# Side-chain recognition between a minibinder and a YdhG-like protein

The starting design was a helical minibinder of 94 residues, set against a YdhG-like domain-containing protein from Bacteroidota. None of these binders was made or assayed; all structures and binding effects are predictions.

Target sequence: MNAGVEDFYAKKTHWQTALNTLRKIILRSQLTETFKWRNPCYTIDDKNILIVSQFKAYCAVSFFKGALLQDKAGLLQKPGADSQAIRLLKYTNETEVFEQEQLILTYIQEAVDLERSGTKLEFKQIKAYDIPEEFQEFLDRDDQLKFAFNTLTPGRQKGYLLHFNAAKQAKTRVSRIQKYIPRILSGKGIYDCTCGKSKRLPSCDGSHKNL

Starting design: DEEYAEALKEFIENNIDDPNAVYDYIKGLIEDGVSLESIKFVLSEYLEELAEELGDDQVQADLDNFKAFDVEEFDEDEALLLLFILFLEILRHR

Predicted structure:
Amino acid sequence: MNAGVEDFYAKKTHWQTALNTLRKIILRSQLTETFKWRNPCYTIDDKNILIVSQFKAYCAVSFFKGALLQDKAGLLQKPGADSQAIRLLKYTNETEVFEQEQLILTYIQEAVDLERSGTKLEFKQIKAYDIPEEFQEFLDRDDQLKFAFNTLTPGRQKGYLLHFNAAKQAKTRVSRIQKYIPRILSGKGIYDCTCGKSKRLPSCDGSHKNL
Amino acid sequence: DEEYAEALKEFIENNIDDPNAVYDYIKGLIEDGVSLESIKFVLSEYLEELAEELGDDQVQADLDNFKAFDVEEFDEDEALLLLFILFLEILRHR
């Protein structure tokens, strides 16, 4: 009996009934109930199979290797467009959970069988390294931007392209591109400015008053 | 900023076998006002070093997927949990 698990399921939230229904279904399986990262986590042979969580808009069951599941019903969702392993089932009420009882148990059994068989995830290269149309338009209009981007290392280029392509809507892609143009022009990768820029700039360091 | 980043990387390295301790440490940084985007950046740097050491195409693909995760399109608690799970999947390759 894990006190953290009991507190999680006893908490009076919008999702309490749905979460307790999920727990009852999961406990009919062979999974071991544990508590990890402040959430109920369910394992087989000490390996993570799924985690139960709740958030502002929904509660969820997340399968750590959900990509290996057949998902004939097409109900598993990716947490991001390029997610290769984790898949979620999201719920907003008890009825949705109850209607999927047998499906959840089937996914669990399939996940257990795959884990015990030693099946490994085979990841493909992310195809999201293509230059999106919106970014190509910025590059075509601005030779300085084009030069700066092409001068970045391949890894830095990929970081930007992944971020731009992750947006589902063209308007969002344009907004992201515009946000990062100054950073690209400075020769920085999408993640460099948060940490590396502070360490390299005299004004952030404070030790180079007269630079 | 740079002091927390080095402290976080050091904490991860010294507590690699205790993911709950790492998760709790990160939540503490968020409570102290560090943005989740900044934390993602530091985690990405840690993972880039690991990916270079391993030289494995699957580790690199996992890192690319981690970097693509948009923390701003989710509630903070959801983004943290999902980001951390993606982080742990890459650490499994060690």

The binder laid its fifth helix across a largely nonpolar target surface formed by W37, F55, Y58, F64, P79 and I86. Its second helix met the target loop bearing W37 and R38, while its fourth reached target residues E122, F123 and Y129. Each trial changed one binder residue in the parent sequence, meaning the best design up to that point.

## 1. L81→F

The mutation L81→F, in helix 5, was predicted to weaken binding. Leucine had rested against F55 on a target strand, whereas the phenylalanine variant could not be placed on the target with confidence. Two aromatic rings can pack well together, but the space here probably suited the smaller, more adaptable leucine, which was retained.

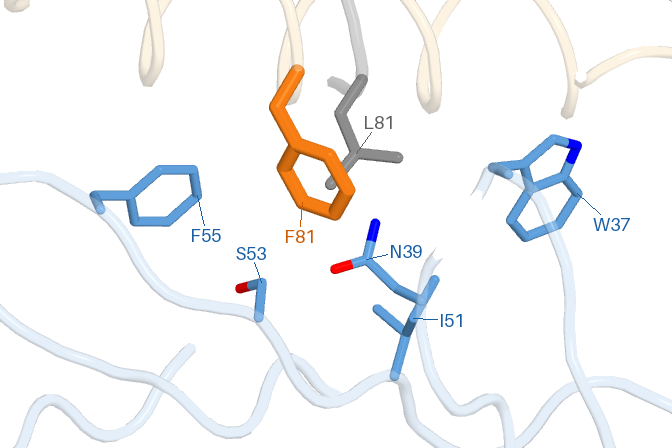
Binder mutation L81→F, with the old side chain in gray, the new one in orange, and target residues W37, N39, I51, S53 and F55 in blue. Throughout, dashed lines are the polar contacts of just the one model drawn; the text counts only contacts that most of the models share.

## 2. E78→K

With E78→K, also in helix 5, the design became a far poorer predicted binder. Glutamate had lain against target F55 and Y58 and formed a hydrogen bond with the tyrosine. Lysine gave no reliable model of the complex and was rejected. Its ammonium group cannot accept a hydrogen bond, so the loss of that bond, the reversed charge or both may have been responsible.

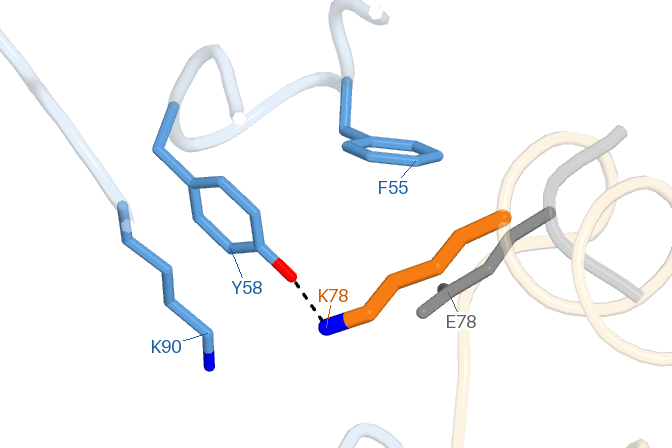
Binder mutation E78→K beside target F55, Y58 and K90.

## 3. L86→M

Predicted binding was essentially unchanged by L86→M in helix 5, and the parent sequence stood. Both side chains only grazed target I86, which suggested that little depended on their shape. The binder shifted and its N65 came against target Q84, without evident benefit.

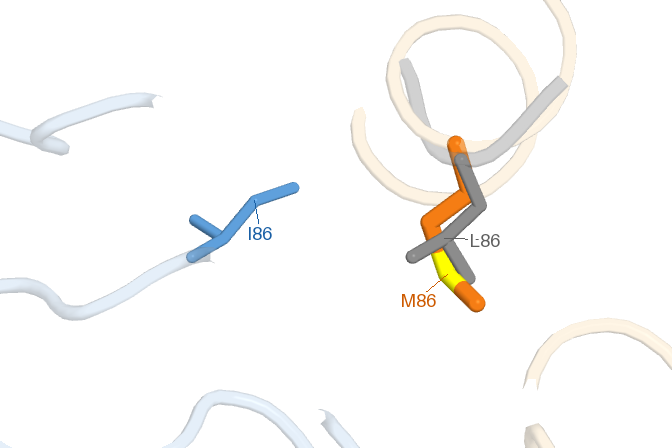
Binder mutation L86→M near target I86.

## 4. D24→K

In helix 2, D24→K was predicted to destabilize the complex greatly. Aspartate had formed a salt bridge with target R38, and with lysine no dependable binding arrangement emerged. The likely cause was that an attraction had given way to repulsion between two positive charges. Aspartate was kept.

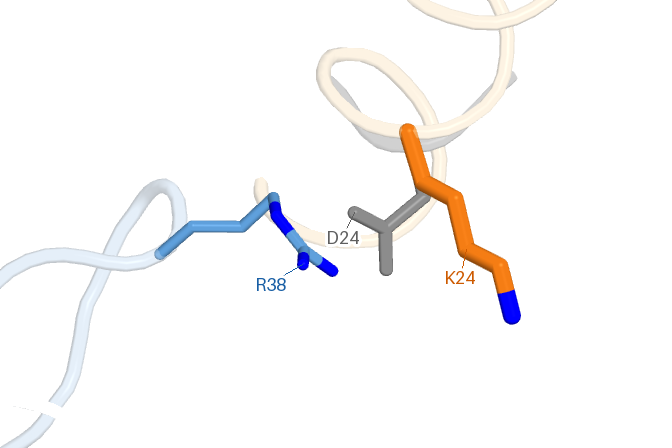
Binder mutation D24→K and target R38.

## 5. L81→Y

The variant carrying L81→Y in helix 5 was predicted to bind much more weakly and was discarded. Where leucine had fitted against target F55, tyrosine left the binder's placement uncertain. Both aromatic replacements thus pointed to limited room. Tyrosine's larger penalty may have reflected the added cost of burying a hydroxyl group.

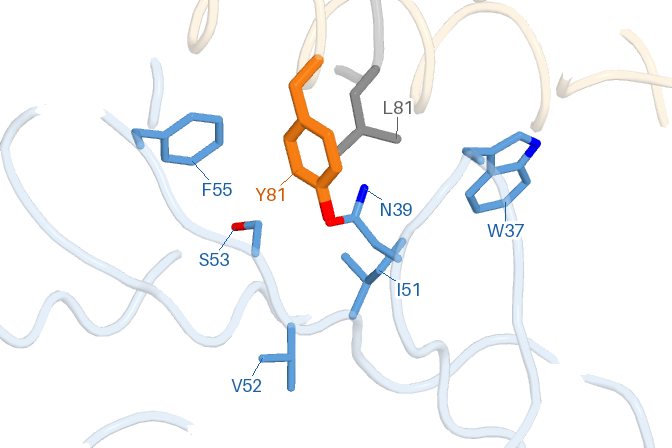
Binder mutation L81→Y among target W37, N39, I51, V52, S53 and F55.

## 6. D62→Q

The mutation D62→Q, in helix 4, was predicted to strengthen binding greatly and entered the parent sequence. Glutamine lay against target F123, as aspartate had. Being longer and uncharged, it was plausibly a better neighbor for a nonpolar ring, since shielding a carboxylate from water is costly.

The binder also shifted, bringing its P19 against target K36 and into hydrogen bonds with target W37, one of them between the two backbones. Part of the gain may therefore have arisen away from the mutation.

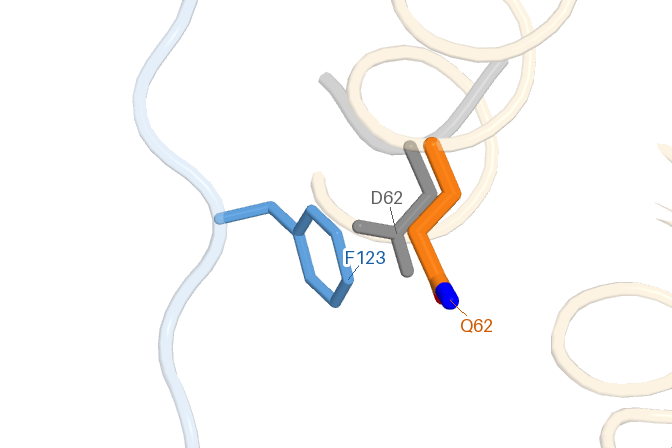
Binder mutation D62→Q beside target F123.

## 7. L88→F

With L88→F in helix 5, the design became a better predicted binder, and the mutation was carried forward. Both residues contacted target W37, but phenylalanine probably offered the indole ring a broader surface. Elsewhere, binder P19 exchanged its hydrogen bonds to W37 for a packing contact, binder E49 gained a salt bridge with target R200, and binder N65 met target F123. The contrast with position 81 suggested that the value of an aromatic ring depended on the room around it.

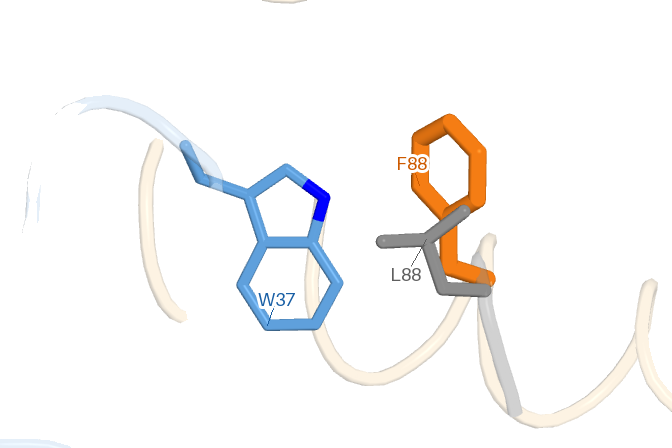
Binder mutation L88→F beside target W37.

## 8. E37→S

In helix 3, E37→S left predicted binding about where it was and was not adopted. Glutamate had only brushed target H163 and R176, and serine found no lasting partner, so there was apparently little to lose. The salt bridge from binder E49 to target R200 also disappeared, at no clear cost.

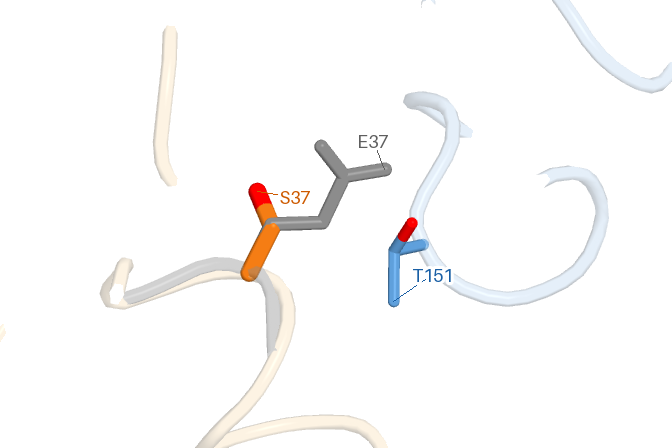
Binder mutation E37→S with target T151, the old binder superimposed on the new pose.

## 9. E6→D

The variant carrying E6→D in helix 1 was predicted to bind about as tightly as the parent sequence, which was retained. Glutamate had formed a salt bridge with target R200, whereas the shorter aspartate made no persistent contact. Binder E49 lost its bridge to R200 as well. These ion pairs seemed to contribute little, as is common where water competes for the charges.

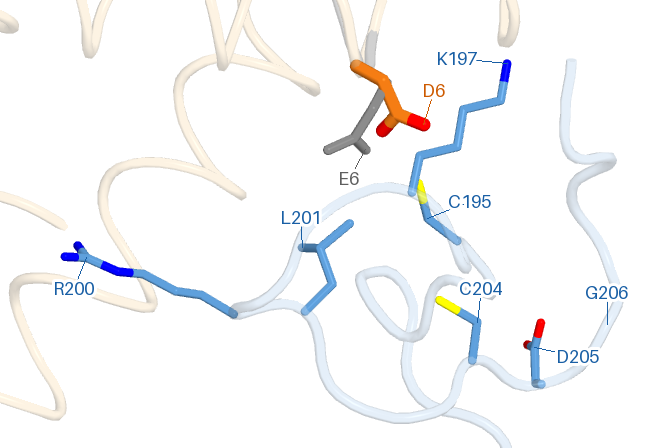
Binder mutation E6→D with target C195, K197, R200, L201, C204, D205 and G206.

## 10. N65→E

The mutation N65→E, in helix 4, had no appreciable effect on predicted binding and was set aside. Asparagine had hydrogen-bonded to the backbone of target D82 and leaned on target F123. In a shifted complex, glutamate instead met target S83 and Q84, bonding to the backbone of the latter. Binder L86 settled against target I86, while binder D77 left target F55. The gains and losses may have roughly cancelled.

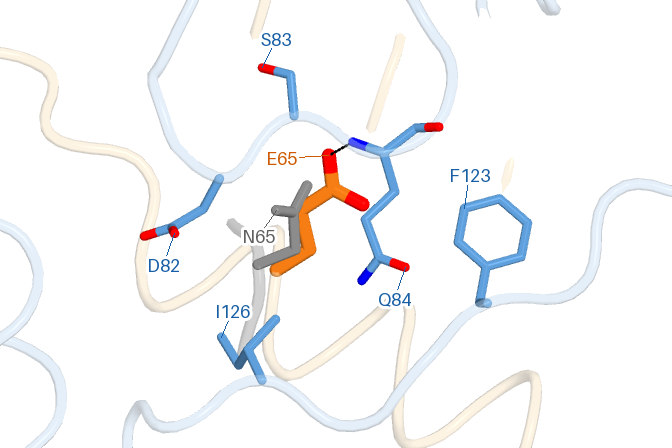
Binder mutation N65→E among target D82, S83, Q84, F123 and I126.

## 11. E2→P

At the start of helix 1, E2→P was predicted to leave the stability of the complex much the same, so glutamate stayed. It had touched target G206 and hydrogen-bonded to its backbone, while proline held no regular contact. A close approach of like charges, binder R92 and target K65, also vanished. That relief may have offset the lost bond, or both may have been unimportant.

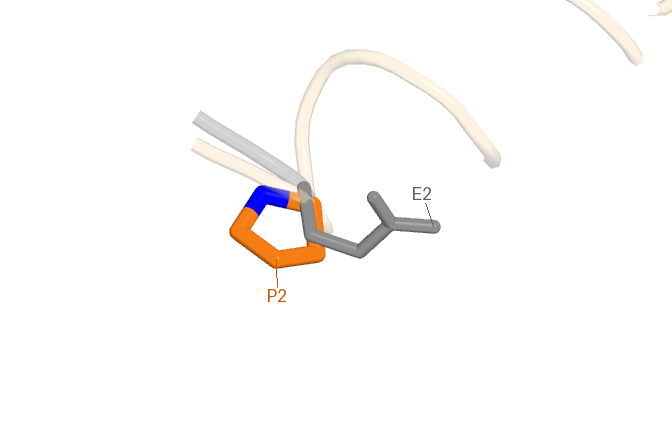
Binder mutation E2→P, the old binder superimposed on the new pose, with no target residue near enough to draw.

## 12. E73→D

Predicted binding was practically unaltered by E73→D, in the loop before helix 5, and the mutation was not kept. Glutamate had rested against target K168, and aspartate formed a salt bridge with it. The new ion pair perhaps repaid no more than the cost of desolvating and ordering its partners.

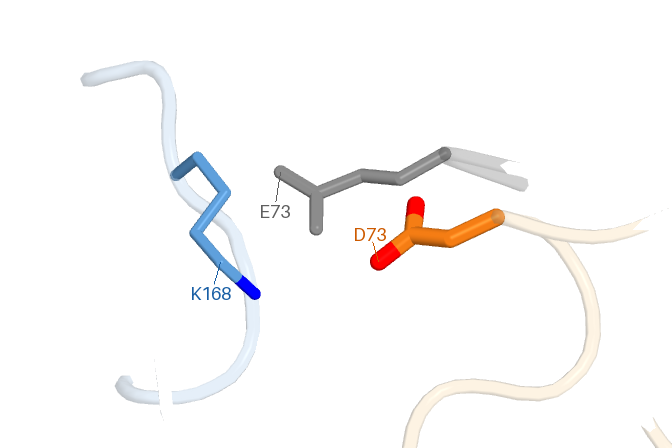
Binder mutation E73→D beside target K168.

## 13. L86→M

Made in a parent sequence that now carried Q62 and F88, L86→M yielded neither a better nor a poorer predicted binder. Either residue in helix 5 made only glancing contact with target I86, and the bridge from binder E49 to target R200 again proved dispensable. Leucine remained at what appeared to be the edge of the interface.

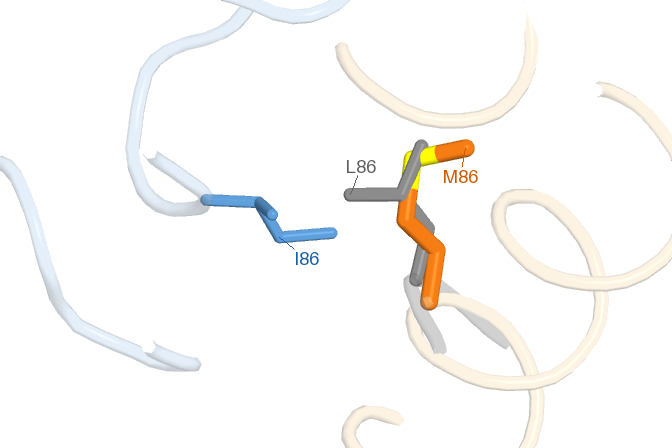
Binder mutation L86→M with target I86.

## 14. E2→W

With E2→W in helix 1, predicted binding stayed about level, and the parent sequence was kept. Tryptophan gave up the hydrogen bond to target G206 and merely skimmed target K199 and R200, while binder E49 lost its salt bridge. A large side chain presumably added little without a surface against which to bury itself.

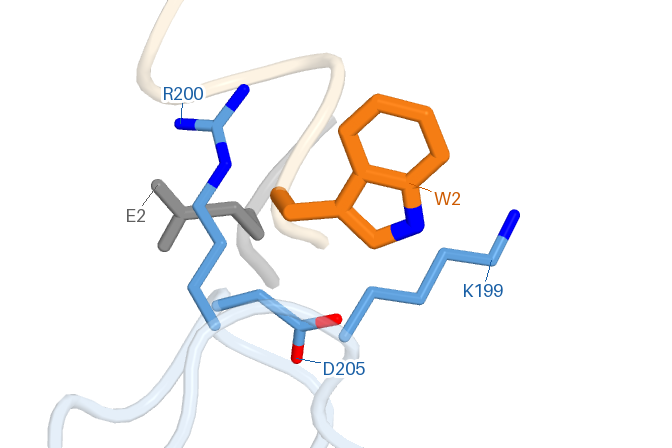
Binder mutation E2→W near target K199, R200 and D205, the old binder superimposed on the new pose.

## 15. F84→N

In helix 5, F84→N was predicted to stabilize the complex, and it joined the parent sequence. Asparagine, though smaller and polar, preserved the contact that phenylalanine had made with target W37. The binder shifted, so that its E37 met target Y191, its N65 met target Q84, and its L81 moved from target W37 to N39. Binder I85 parted from target I86, and binder E49 from target R200.

Less bulk beside the tryptophan may have allowed a better overall fit, although this mixed exchange of contacts did not establish the cause.

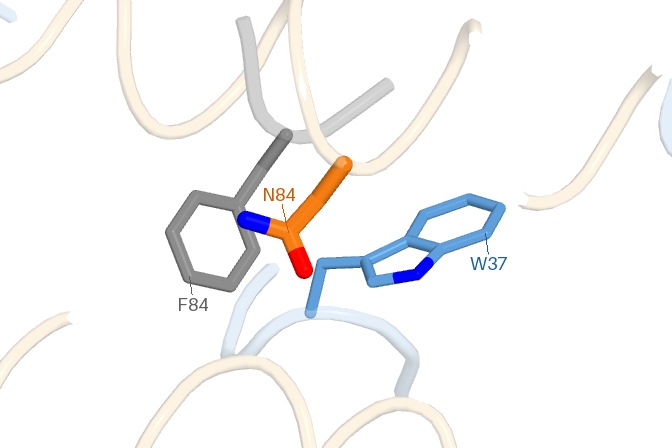
Binder mutation F84→N beside target W37.

## 16. D1→K

The mutation D1→K, at the amino terminus, made no real difference to predicted binding and was not adopted. Aspartate had scarcely reached target L201, and lysine only brushed target R200 and D205. Unlike positions 24 and 78, this site tolerated charge reversal, probably because it had no firm partner.

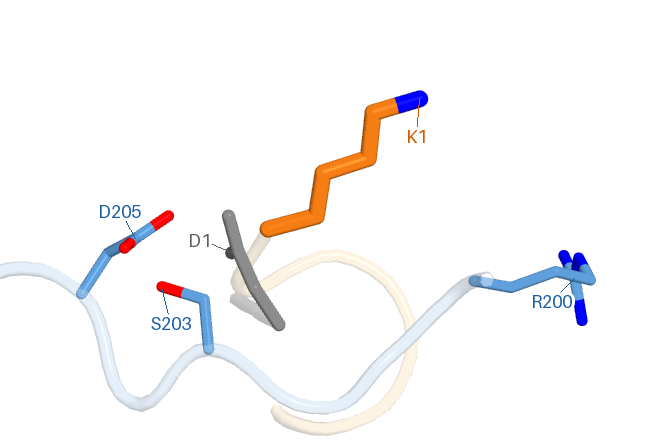
Binder mutation D1→K near target R200, S203 and D205, the old binder superimposed on the new pose.

## The resulting design and the target's preferences

The best design combined D62→Q, L88→F and F84→N. It was predicted to bind far more tightly than the starting design, and its interface was modelled with confidence.

Final design: DEEYAEALKEFIENNIDDPNAVYDYIKGLIEDGVSLESIKFVLSEYLEELAEELGDDQVQAQLDNFKAFDVEEFDEDEALLLLNILFFEILRHR

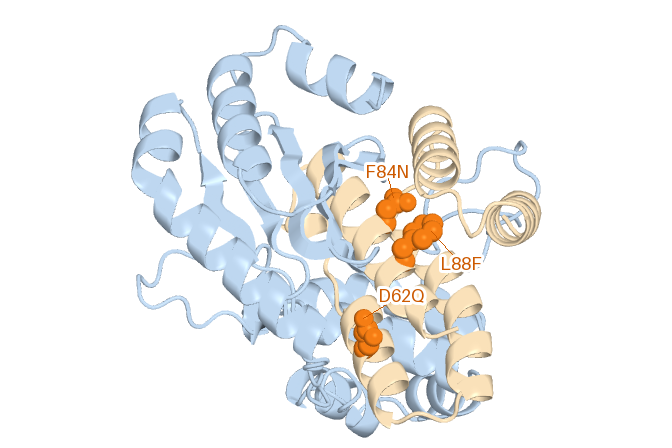
The whole final complex, with the target in pale blue, the binder in pale orange, and side chains that differ from the start as orange spheres.

The predictions favored a binder that surrounded target W37, using P19, N20 and Y23 from helix 2 and N84, I85 and F88 from helix 5. An aromatic ring was preferred at binder position 88 and, with that ring present, a small amide at 84. Around target F55 and Y58, they favored an aliphatic leucine at binder position 81 and a hydrogen-bond-accepting glutamate at 78. Target R38 was best matched by an acid at position 24, and target F123 by a neutral glutamine at 62.

The choices to avoid, by these predictions, were positive charge at binder positions 24 and 78, aromatic bulk at 81 and aspartate at 62. Positions 1, 2, 6, 37, 65, 73 and 86 tolerated the replacements tried, and salt bridges to target R200 or K168 brought no evident advantage.